# Substitutions in a minibinder for an RNA 2',3'-cyclic phosphodiesterase

The surface covered by this binder, on an RNA 2',3'-cyclic phosphodiesterase from Spirochaetota, consisted of strands and loops that mixed hydrophobic patches with arginines, lysines and histidines. The binder had 67 residues, forming two helices joined by an acidic loop. All structures and outcomes here were computed predictions, and experiments might show something different.

Target sequence: MRLFAALPFPAAAQNQIGTYCASLEESFRPARPSWVPPQNLHLTLHFFGELEAEDAEKLKVLLSDAANICPPLRITTEGLSVLPSMNRPRVLYLATRIEPFEPLTRLINRIRKIAVQLGAETDARPWKAHLTLARLKLPIAPELSSLPKLPKLNLSIDSFELLQSTLSPTGAVYSRISRFAFYTDTSTL

Starting binder: MSEEDREELEELQEFRPNMFTVIEDAEIFPSDGDDDDDVEILKEDLWRDYYQLLRQFLRNARRRARR

Modelled complex:
């Protein structure tokens, strides 16, 4: 099972971002973009890779415990950017700001430790929030400042999810394996 | 270290982790018609770019240190 943990986006936000991406299509056509379908828009917390079904069941239990250390999050969309760089653009993404950031960082570090415990690969680099919009088959991009105005979204997120990615003839299909509600306190928010 | 050396080093230090993010993204969201070979070609392409940046940095730093 190809598994990853992610922050889910509400369907309304996915549709708004999808409409915005449609406005970018002409400008990115020379790069032969593969656009993320709106229903697949997410923020990846961790990619576990391929896990056996037994390890996936252990992962669900451990992630449930990890969710208790994180309160609900607020996500604000920022500007367009590319990875790894403007000289070699391979991923077009929407930058985001997430609050409170420190509890989210603790959650990500806990998830990374769980990945080690299950023999999955770990990532020691600082985690950065990015909402992938498209992969670029050719490493070219228009000047980002020349593009249509980005809609500003402010989203409340009260859970993260464990997702399975499977390949179909039309692209990746995500199946939700589990949802993990964040800790709520009567004094938060 | 010169200001130019610092700026080039910062570019290298950002490129490498961002390269791994691109690779991870390709594994999570493969394109239509992509297969495992396409991901490996992408990895090799990105490593080549990283090593070109590193070589250029080292060459420029050495040149700036000479008279």
């Amino acid at each position: 099972m190809r598994l990853f943990a992610a922050l889910p986006f509400p369907a309304a936000a996915q549709n708004q971002i999808g409409t915005y991406c449609a406005s970018l299509e002409e400008s990115f056509r020379p790069a032969r973009p593969s656009w993320v379908p709106p229903q697949n828009l997410h923020l990846t917390l961790h990619f576990f890779g391929e896990l056996e079904a037994e390890d996936a069941e252990k992962l669900k239990v451990l992630l449930s415990d990890a969710a208790n250390i994180c309160p609900p999050l607020r996500i604000t969309t920022e500007g367009l950017s590319v990875l790894p760089s403007m000289n070699r653009p391979r991923v077009l993404y929407l930058a985001t700001r997430i609050e409170p950031f420190e509890p989210l960082t603790r959650l990500i570090n806990r998830i990374r430790k769980i990945a080690v415990q299950l023999g999955a690969e770990t990532d020691a680099r600082p985690w950065k929030a990015h909402l992938t919009l498209a992969r670029l088959k050719l490493p070219i991009a228009p000047e980002l400042s020349s593009l249509p105005k980005l809609p500003k979204l402010n989203l409340s997120i009260d859970s993260f999810e464990l997702l399975q990615s499977t390949l179909s003839p039309t692209g990746a299909v995500y199946s939700r394996i589990s949802r993990f509600a964040f800790y709520t306190d009567t004094s938060t928010l | 270290m010169s200001e130019e050396d610092r700026e080039e080093l910062e570019e290298l230090q950002e490129f490498r982790p961002n390269m791994f993010t691109v690779i991870e993204d390709a594994e999570i969201f493969p394109s239509d018609g992509d297969d495992d070979d396409d991901v490996e070609i992408l990895k090799e392409d990105l490593w080549r770019d990283y090593y070109q940046l590193l070589r250029q940095f080292l060459r420029n730093a050495r040149r700036r240190a000479r008279r």

## Trial 1: Asp21 and Met22

For this binder, aspartate in place of Thr21 and methionine in place of Val22 greatly hindered predicted binding. In the first helix, Thr21 had hydrogen-bonded to target Arg125, while Val22 nestled among target Leu83, Pro84, Arg90 and Val91. No reliable complex emerged, perhaps because charge or extra length suited that patch poorly.

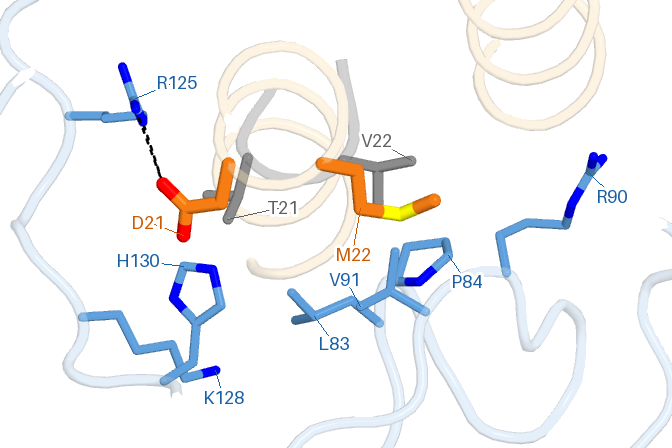
Aspartate in place of Thr21 and methionine in place of Val22, with target Leu83 and Arg125 (old side chains gray, new orange, target blue). Throughout, dashed lines are the polar contacts of just the one model drawn; the description keeps to bonds found in a majority of the models.

## Trial 2: Ala21, Asn25, Ile29 and Asn45

With alanine in place of Thr21, isoleucine in place of Phe29 and asparagines in place of Asp25 and Asp45, modelled binding was far worse than at the start. Asp25 had hydrogen-bonded to target Thr132, and the loop residue Phe29 had rested against target Trp35 and Val36. The variant's placement was uncertain, and no single cause could be isolated.

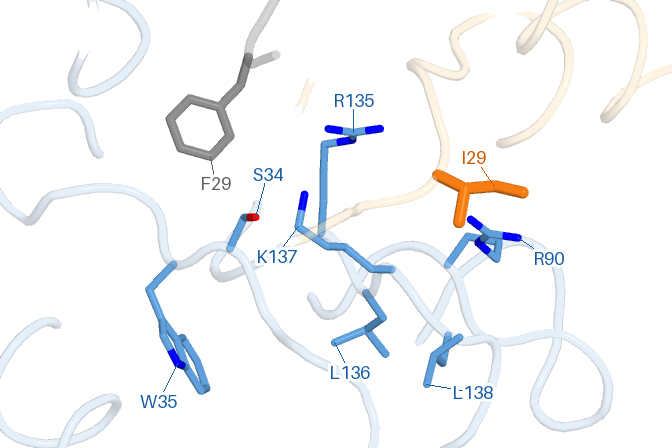
Isoleucine in place of Phe29, overlaid near target Trp35 and Arg135.

## Trial 3: Leu20, Tyr32, Ser46 and Gly49

Leucine in place of Phe20, tyrosine in place of Asp32, serine in place of Leu46 and glycine in place of Asp49 cost much predicted affinity. The original residues had met target Arg125, Thr170, Pro84 and Arg88, respectively. No dependable arrangement appeared, possibly because glycine could not keep Asp49's salt bridge and tends to loosen helices.

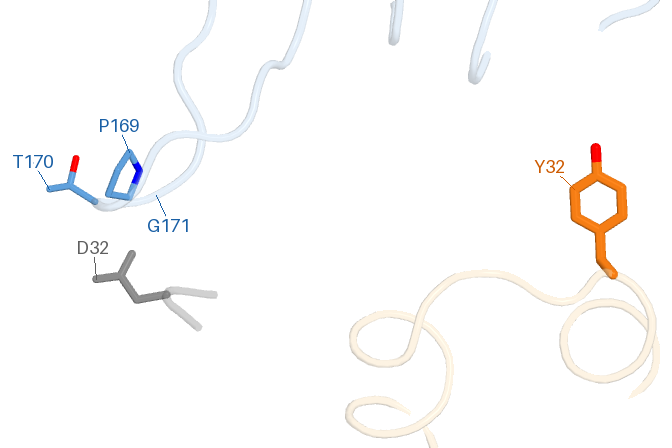
Tyrosine in place of Asp32, overlaid near target Thr170 and Gly171.

## Trial 4: Val24 and Asn45

Against the starting design, valine in place of Glu24 and asparagine in place of Asp45 gave much poorer computed binding. Glu24 had lain against target Phe47 and formed a salt bridge with target Arg125, whereas Asp45 only grazed target Arg90. Removing two acids facing a basic surface may explain why no clear complex formed.

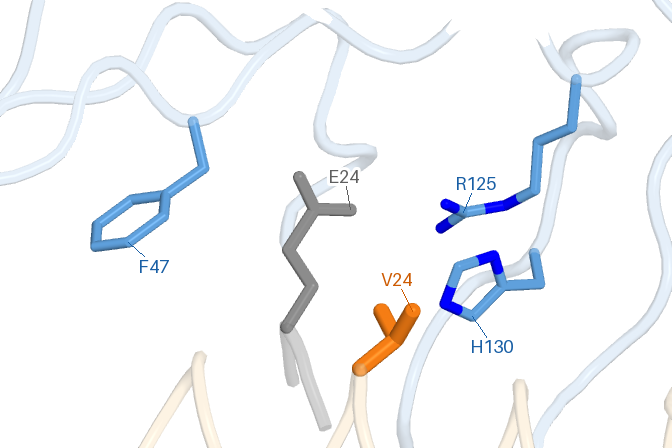
Valine in place of Glu24, overlaid near target Phe47 and Arg125.

## Trial 5: Leu24 and Val28

For leucine in place of Glu24 and valine in place of Ile28, the predicted verdict was strongly unfavorable. Ile28 had covered target Phe4 and Phe47, which the shorter valine might reach less well. The acid at position 24 was also gone again, and the new contacts remained unresolved.

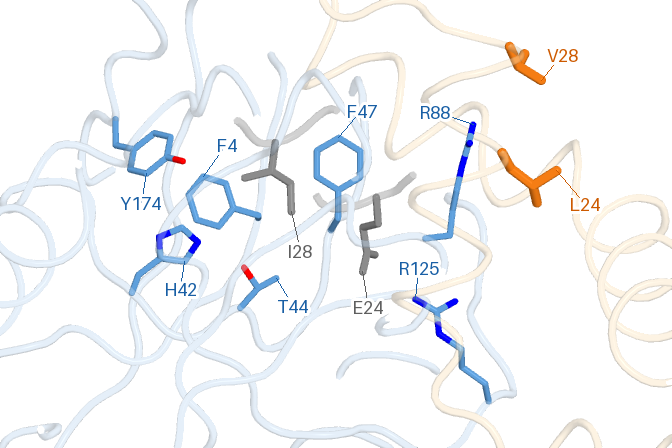
Leucine in place of Glu24 and valine in place of Ile28, overlaid near target Phe4 and Phe47.

## Trial 6: Tyr21 and Met27

With tyrosine in place of Thr21 and methionine in place of Glu27, the binder was expected to bind far more weakly than the original. Thr21 had touched target Leu83, and Glu27 target Phe47. Tyrosine may have been too bulky, though no trustworthy structure showed this.

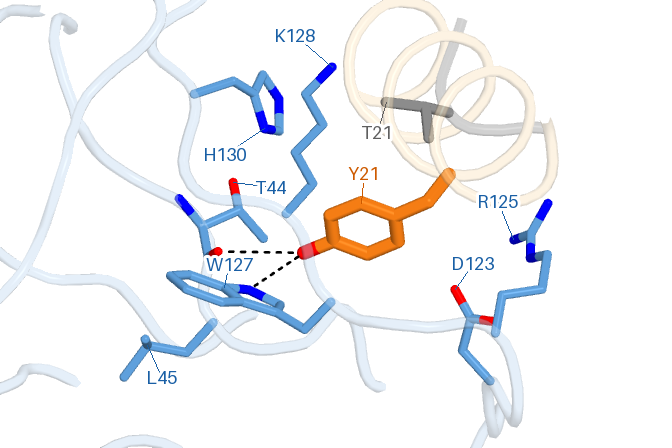
Tyrosine in place of Thr21, with target Arg125 and His130.

## Trial 7: Ala17 and Glu45

Alanine in place of Pro17 and glutamate in place of Asp45 helped predicted binding, and both were carried forward. Ala17 kept proline's backbone hydrogen bond to target Arg125, while the longer Glu45 reached from the second helix to form a salt bridge with target Arg90. Binder Asp25 also gained a hydrogen bond to target His130. The added reach, alanine's preference for helices, or both could have contributed.

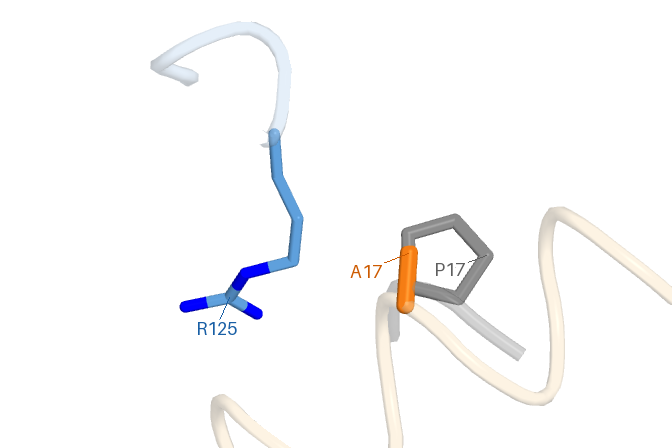
Alanine in place of Pro17, beside target Arg125.

## Trial 8: Arg18, Tyr29, Glu30 and Glu31

With arginine in place of Asn18, tyrosine in place of Phe29 and glutamates in place of Pro30 and Ser31, modelled binding fell far below the best design so far. Asn18 had hydrogen-bonded to the backbone of target Pro84, and Ser31 to target Ser34 and Arg135. Longer side chains may have disrupted these links, but the binder could not be placed reliably.

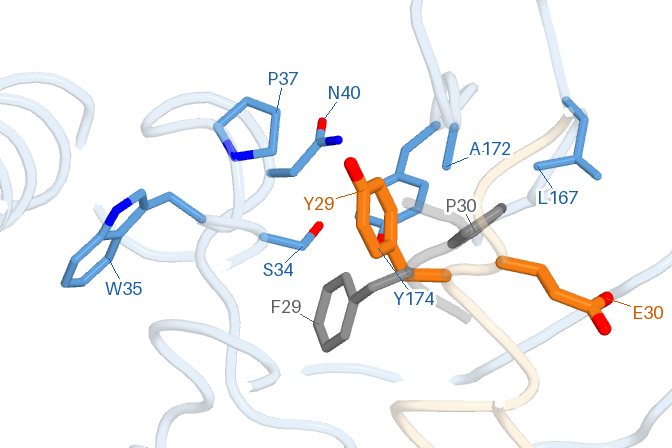
Tyrosine in place of Phe29 and glutamate in place of Pro30, with target Trp35 and Leu167.

## Trial 9: Arg27 and Gly32

As a result of arginine in place of Glu27 and glycine in place of Asp32, predicted affinity rose, and both stayed. Glu27 had sat near the like charge of target Glu121. Arginine formed a salt bridge there while still touching target Phe47. That offered a plausible explanation, although Gly32, which only brushed the target loop around Thr170, could also have mattered.

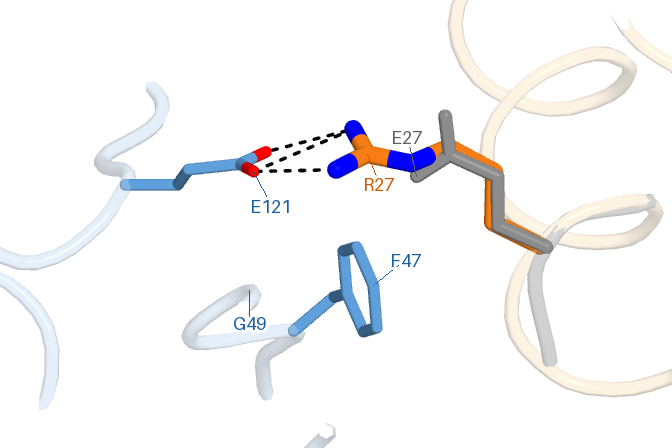
Arginine in place of Glu27, with target Phe47 and Glu121.

## Trial 10: Tyr17, Asn28, Trp29 and Val30

Against the best design so far, tyrosine in place of Ala17, asparagine in place of Ile28, tryptophan in place of Phe29 and valine in place of Pro30 gave far worse computed binding. The binder shifted, and all four positions lost their former contacts. Polar asparagine probably suited Ile28's aromatic neighbors, target Phe4, Phe47 and Tyr174, poorly.

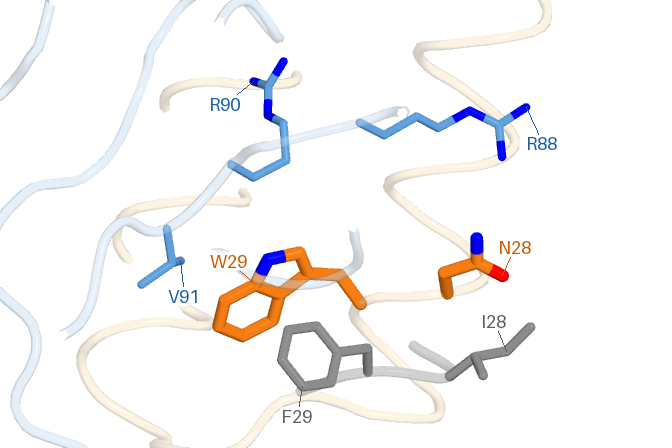
Asparagine in place of Ile28 and tryptophan in place of Phe29, overlaid with target Arg88 and Arg90.

## Trial 11: Leu22, Tyr26, Gln30 and Trp33

The prediction for leucine in place of Val22, tyrosine in place of Ala26, glutamine in place of Pro30 and tryptophan in place of Gly33 was very unfavorable. Ala26 had fitted against target Arg135, and Pro30 against target Leu167 and Ala172. Every replacement was larger, so crowding may have prevented a well-defined complex.

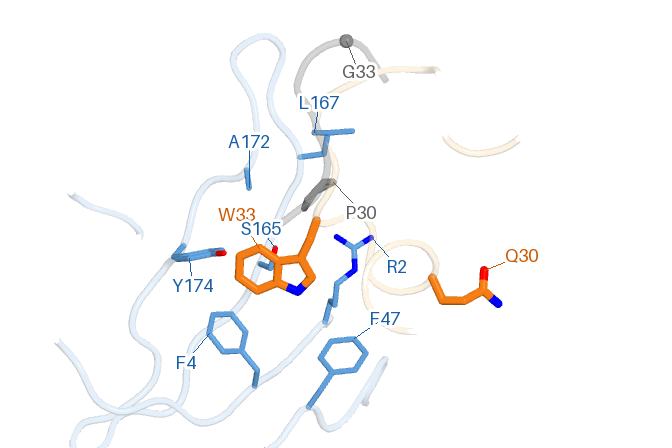
Glutamine in place of Pro30 and tryptophan in place of Gly33, overlaid near target Leu167 and Ala172.

## Trial 12: Ile21 and Val61

With isoleucine in place of Thr21 and valine in place of Ala61, the binder was predicted to bind about as strongly as the best design so far. Ile21 traded the hydrogen bond to target Arg125 for packing against target Lys128, suggesting that the bond was dispensable. Position 61 made no lasting contact either way. Neither substitution was kept.

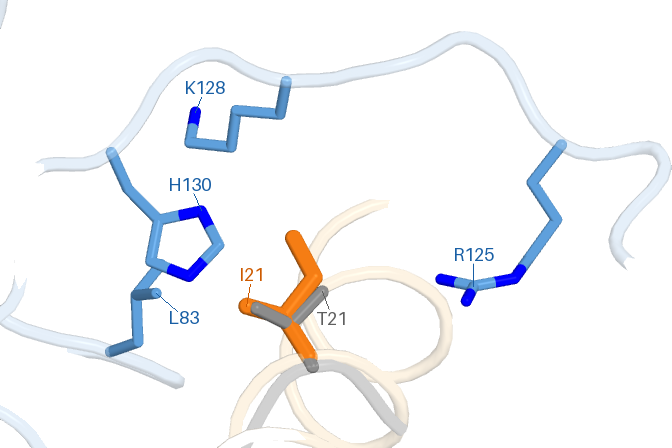
Isoleucine in place of Thr21, with target Leu83, Lys128 and His130.

## Trial 13: Trp26 and Glu42

Tryptophan in place of Ala26 and glutamate in place of Leu42 severely hindered modelled binding. Ala26 had adjoined target Arg135, and Leu42 had leaned on target Arg90. The new geometry was uncertain, but this second setback with a large ring at position 26 suggested limited room.

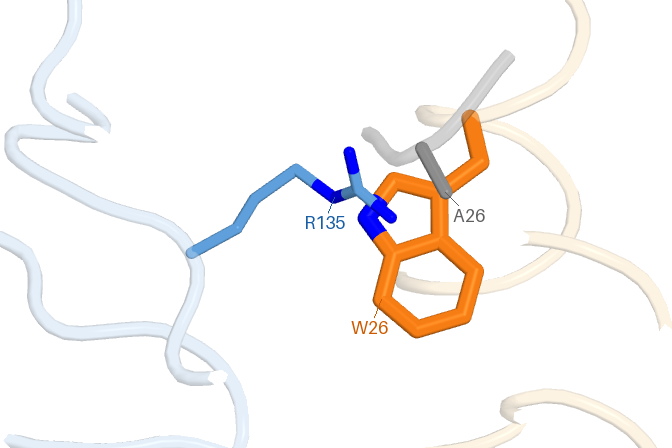
Tryptophan in place of Ala26, overlaid near target Arg135.

## Trial 14: His20 and Lys33

With histidine in place of Phe20 and lysine in place of Gly33, the target was expected to be bound far less well. The binder adopted a different orientation, losing position 20's packing against target Arg125. Lys33 skimmed target Asp123 and Arg125, whereas glycine had brushed target Pro169. Either substitution could have driven the move.

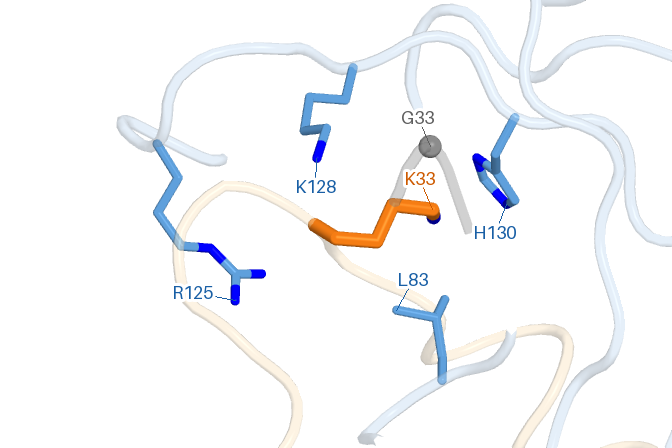
Lysine in place of Gly33, overlaid with target Arg125 and Lys128.

## Trial 15: Glu27 and Ser29

With glutamate in place of Arg27 and serine in place of Phe29, predicted affinity was roughly unchanged, and neither was retained. The salt bridge to target Glu121 and Phe29's packing disappeared, while Ser29 hydrogen-bonded to target Tyr174. Opposing effects may have cancelled, but position 29 apparently did not require a ring.

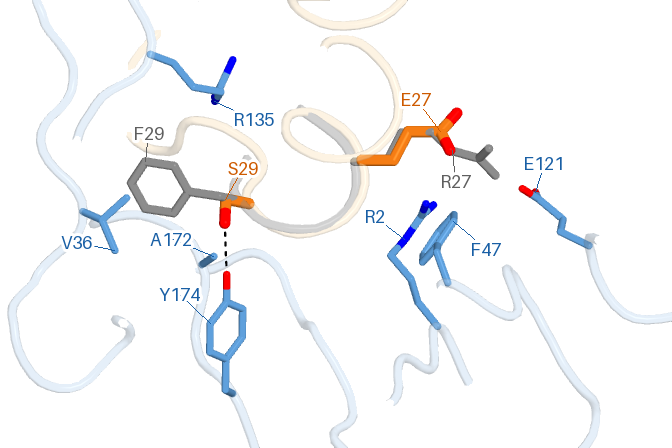
Glutamate in place of Arg27 and serine in place of Phe29, with target Glu121 and Tyr174.

## Trial 16: Ile21, Gln29, Asp33 and Ser38

Against the best design so far, isoleucine in place of Thr21, glutamine in place of Phe29, aspartate in place of Gly33 and serine in place of Asp38 improved computed binding. Ile21 again met target Lys128, and Gln29 settled against target Val36, His42 and Thr132. Asp33 gained a salt bridge to target Lys137, while Ser38 gave up one to target Arg135. All four were kept, their separate contributions unknown.

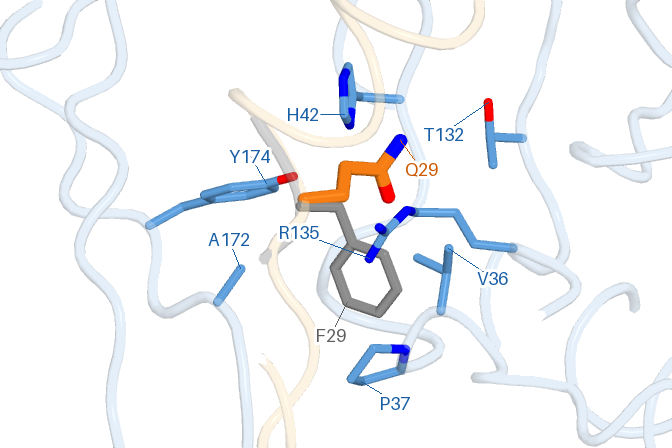
Glutamine in place of Phe29, with target Val36, His42 and Thr132.

## Trial 17: Glu29 and Gly46

For glutamate in place of Gln29 and glycine in place of Leu46, the predicted verdict was strongly unfavorable. The binder shifted, and both positions lost their contacts, including Leu46's with target Pro84. Burying a charge at position 29 or loosening the second helix may have been responsible.

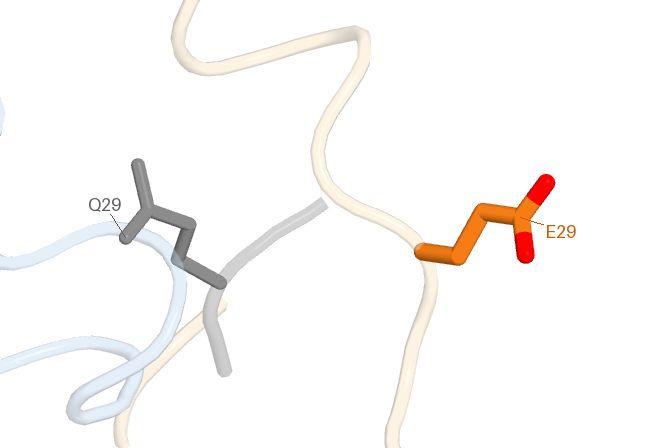
Glutamate in place of Gln29, with the two binders overlaid.

## What the predictions favored

The best design overall came from trial 16, with far better predicted binding than the start. It carried Ala17, Ile21, Arg27, Gln29, Gly32, Asp33, Ser38 and Glu45.

Final binder: MSEEDREELEELQEFRANMFIVIEDARIQPSGDDDDDSVEILKEELWRDYYQLLRQFLRNARRRARR

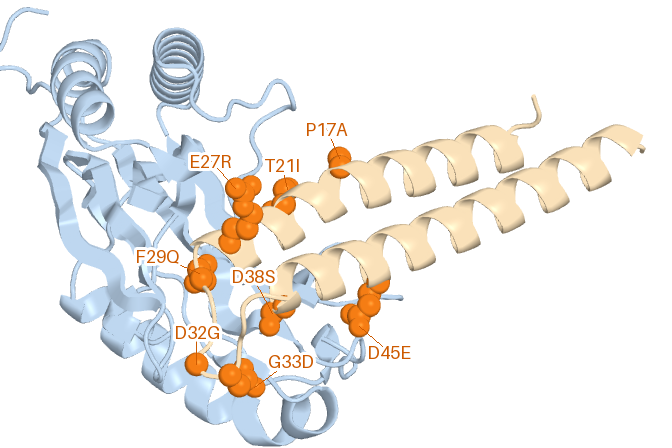
The final complex, with the target pale blue, the binder pale orange and the substituted side chains as orange spheres.

The predictions favored hydrophobic binder residues at 15, 22 and 46 around target Pro84, phenylalanine at 20 against target Arg125, isoleucine at 28 among the target's aromatic rings, and proline at 30. Binder Asn18 and Asp25 supplied hydrogen bonds. Position 21 accepted threonine or isoleucine, and position 29 phenylalanine, serine or glutamine.

Around this core, the predictions favored complementary charges: arginine at 27 facing target Glu121, and acids at 33, 34, 45 and 49 facing target Lys137, Arg135, Arg90 and Arg88. They argued against large rings at binder position 26, hydrophobic replacements for Glu24, and smaller residues at 28 or 46, although each of these warnings came from substitutions made in combination.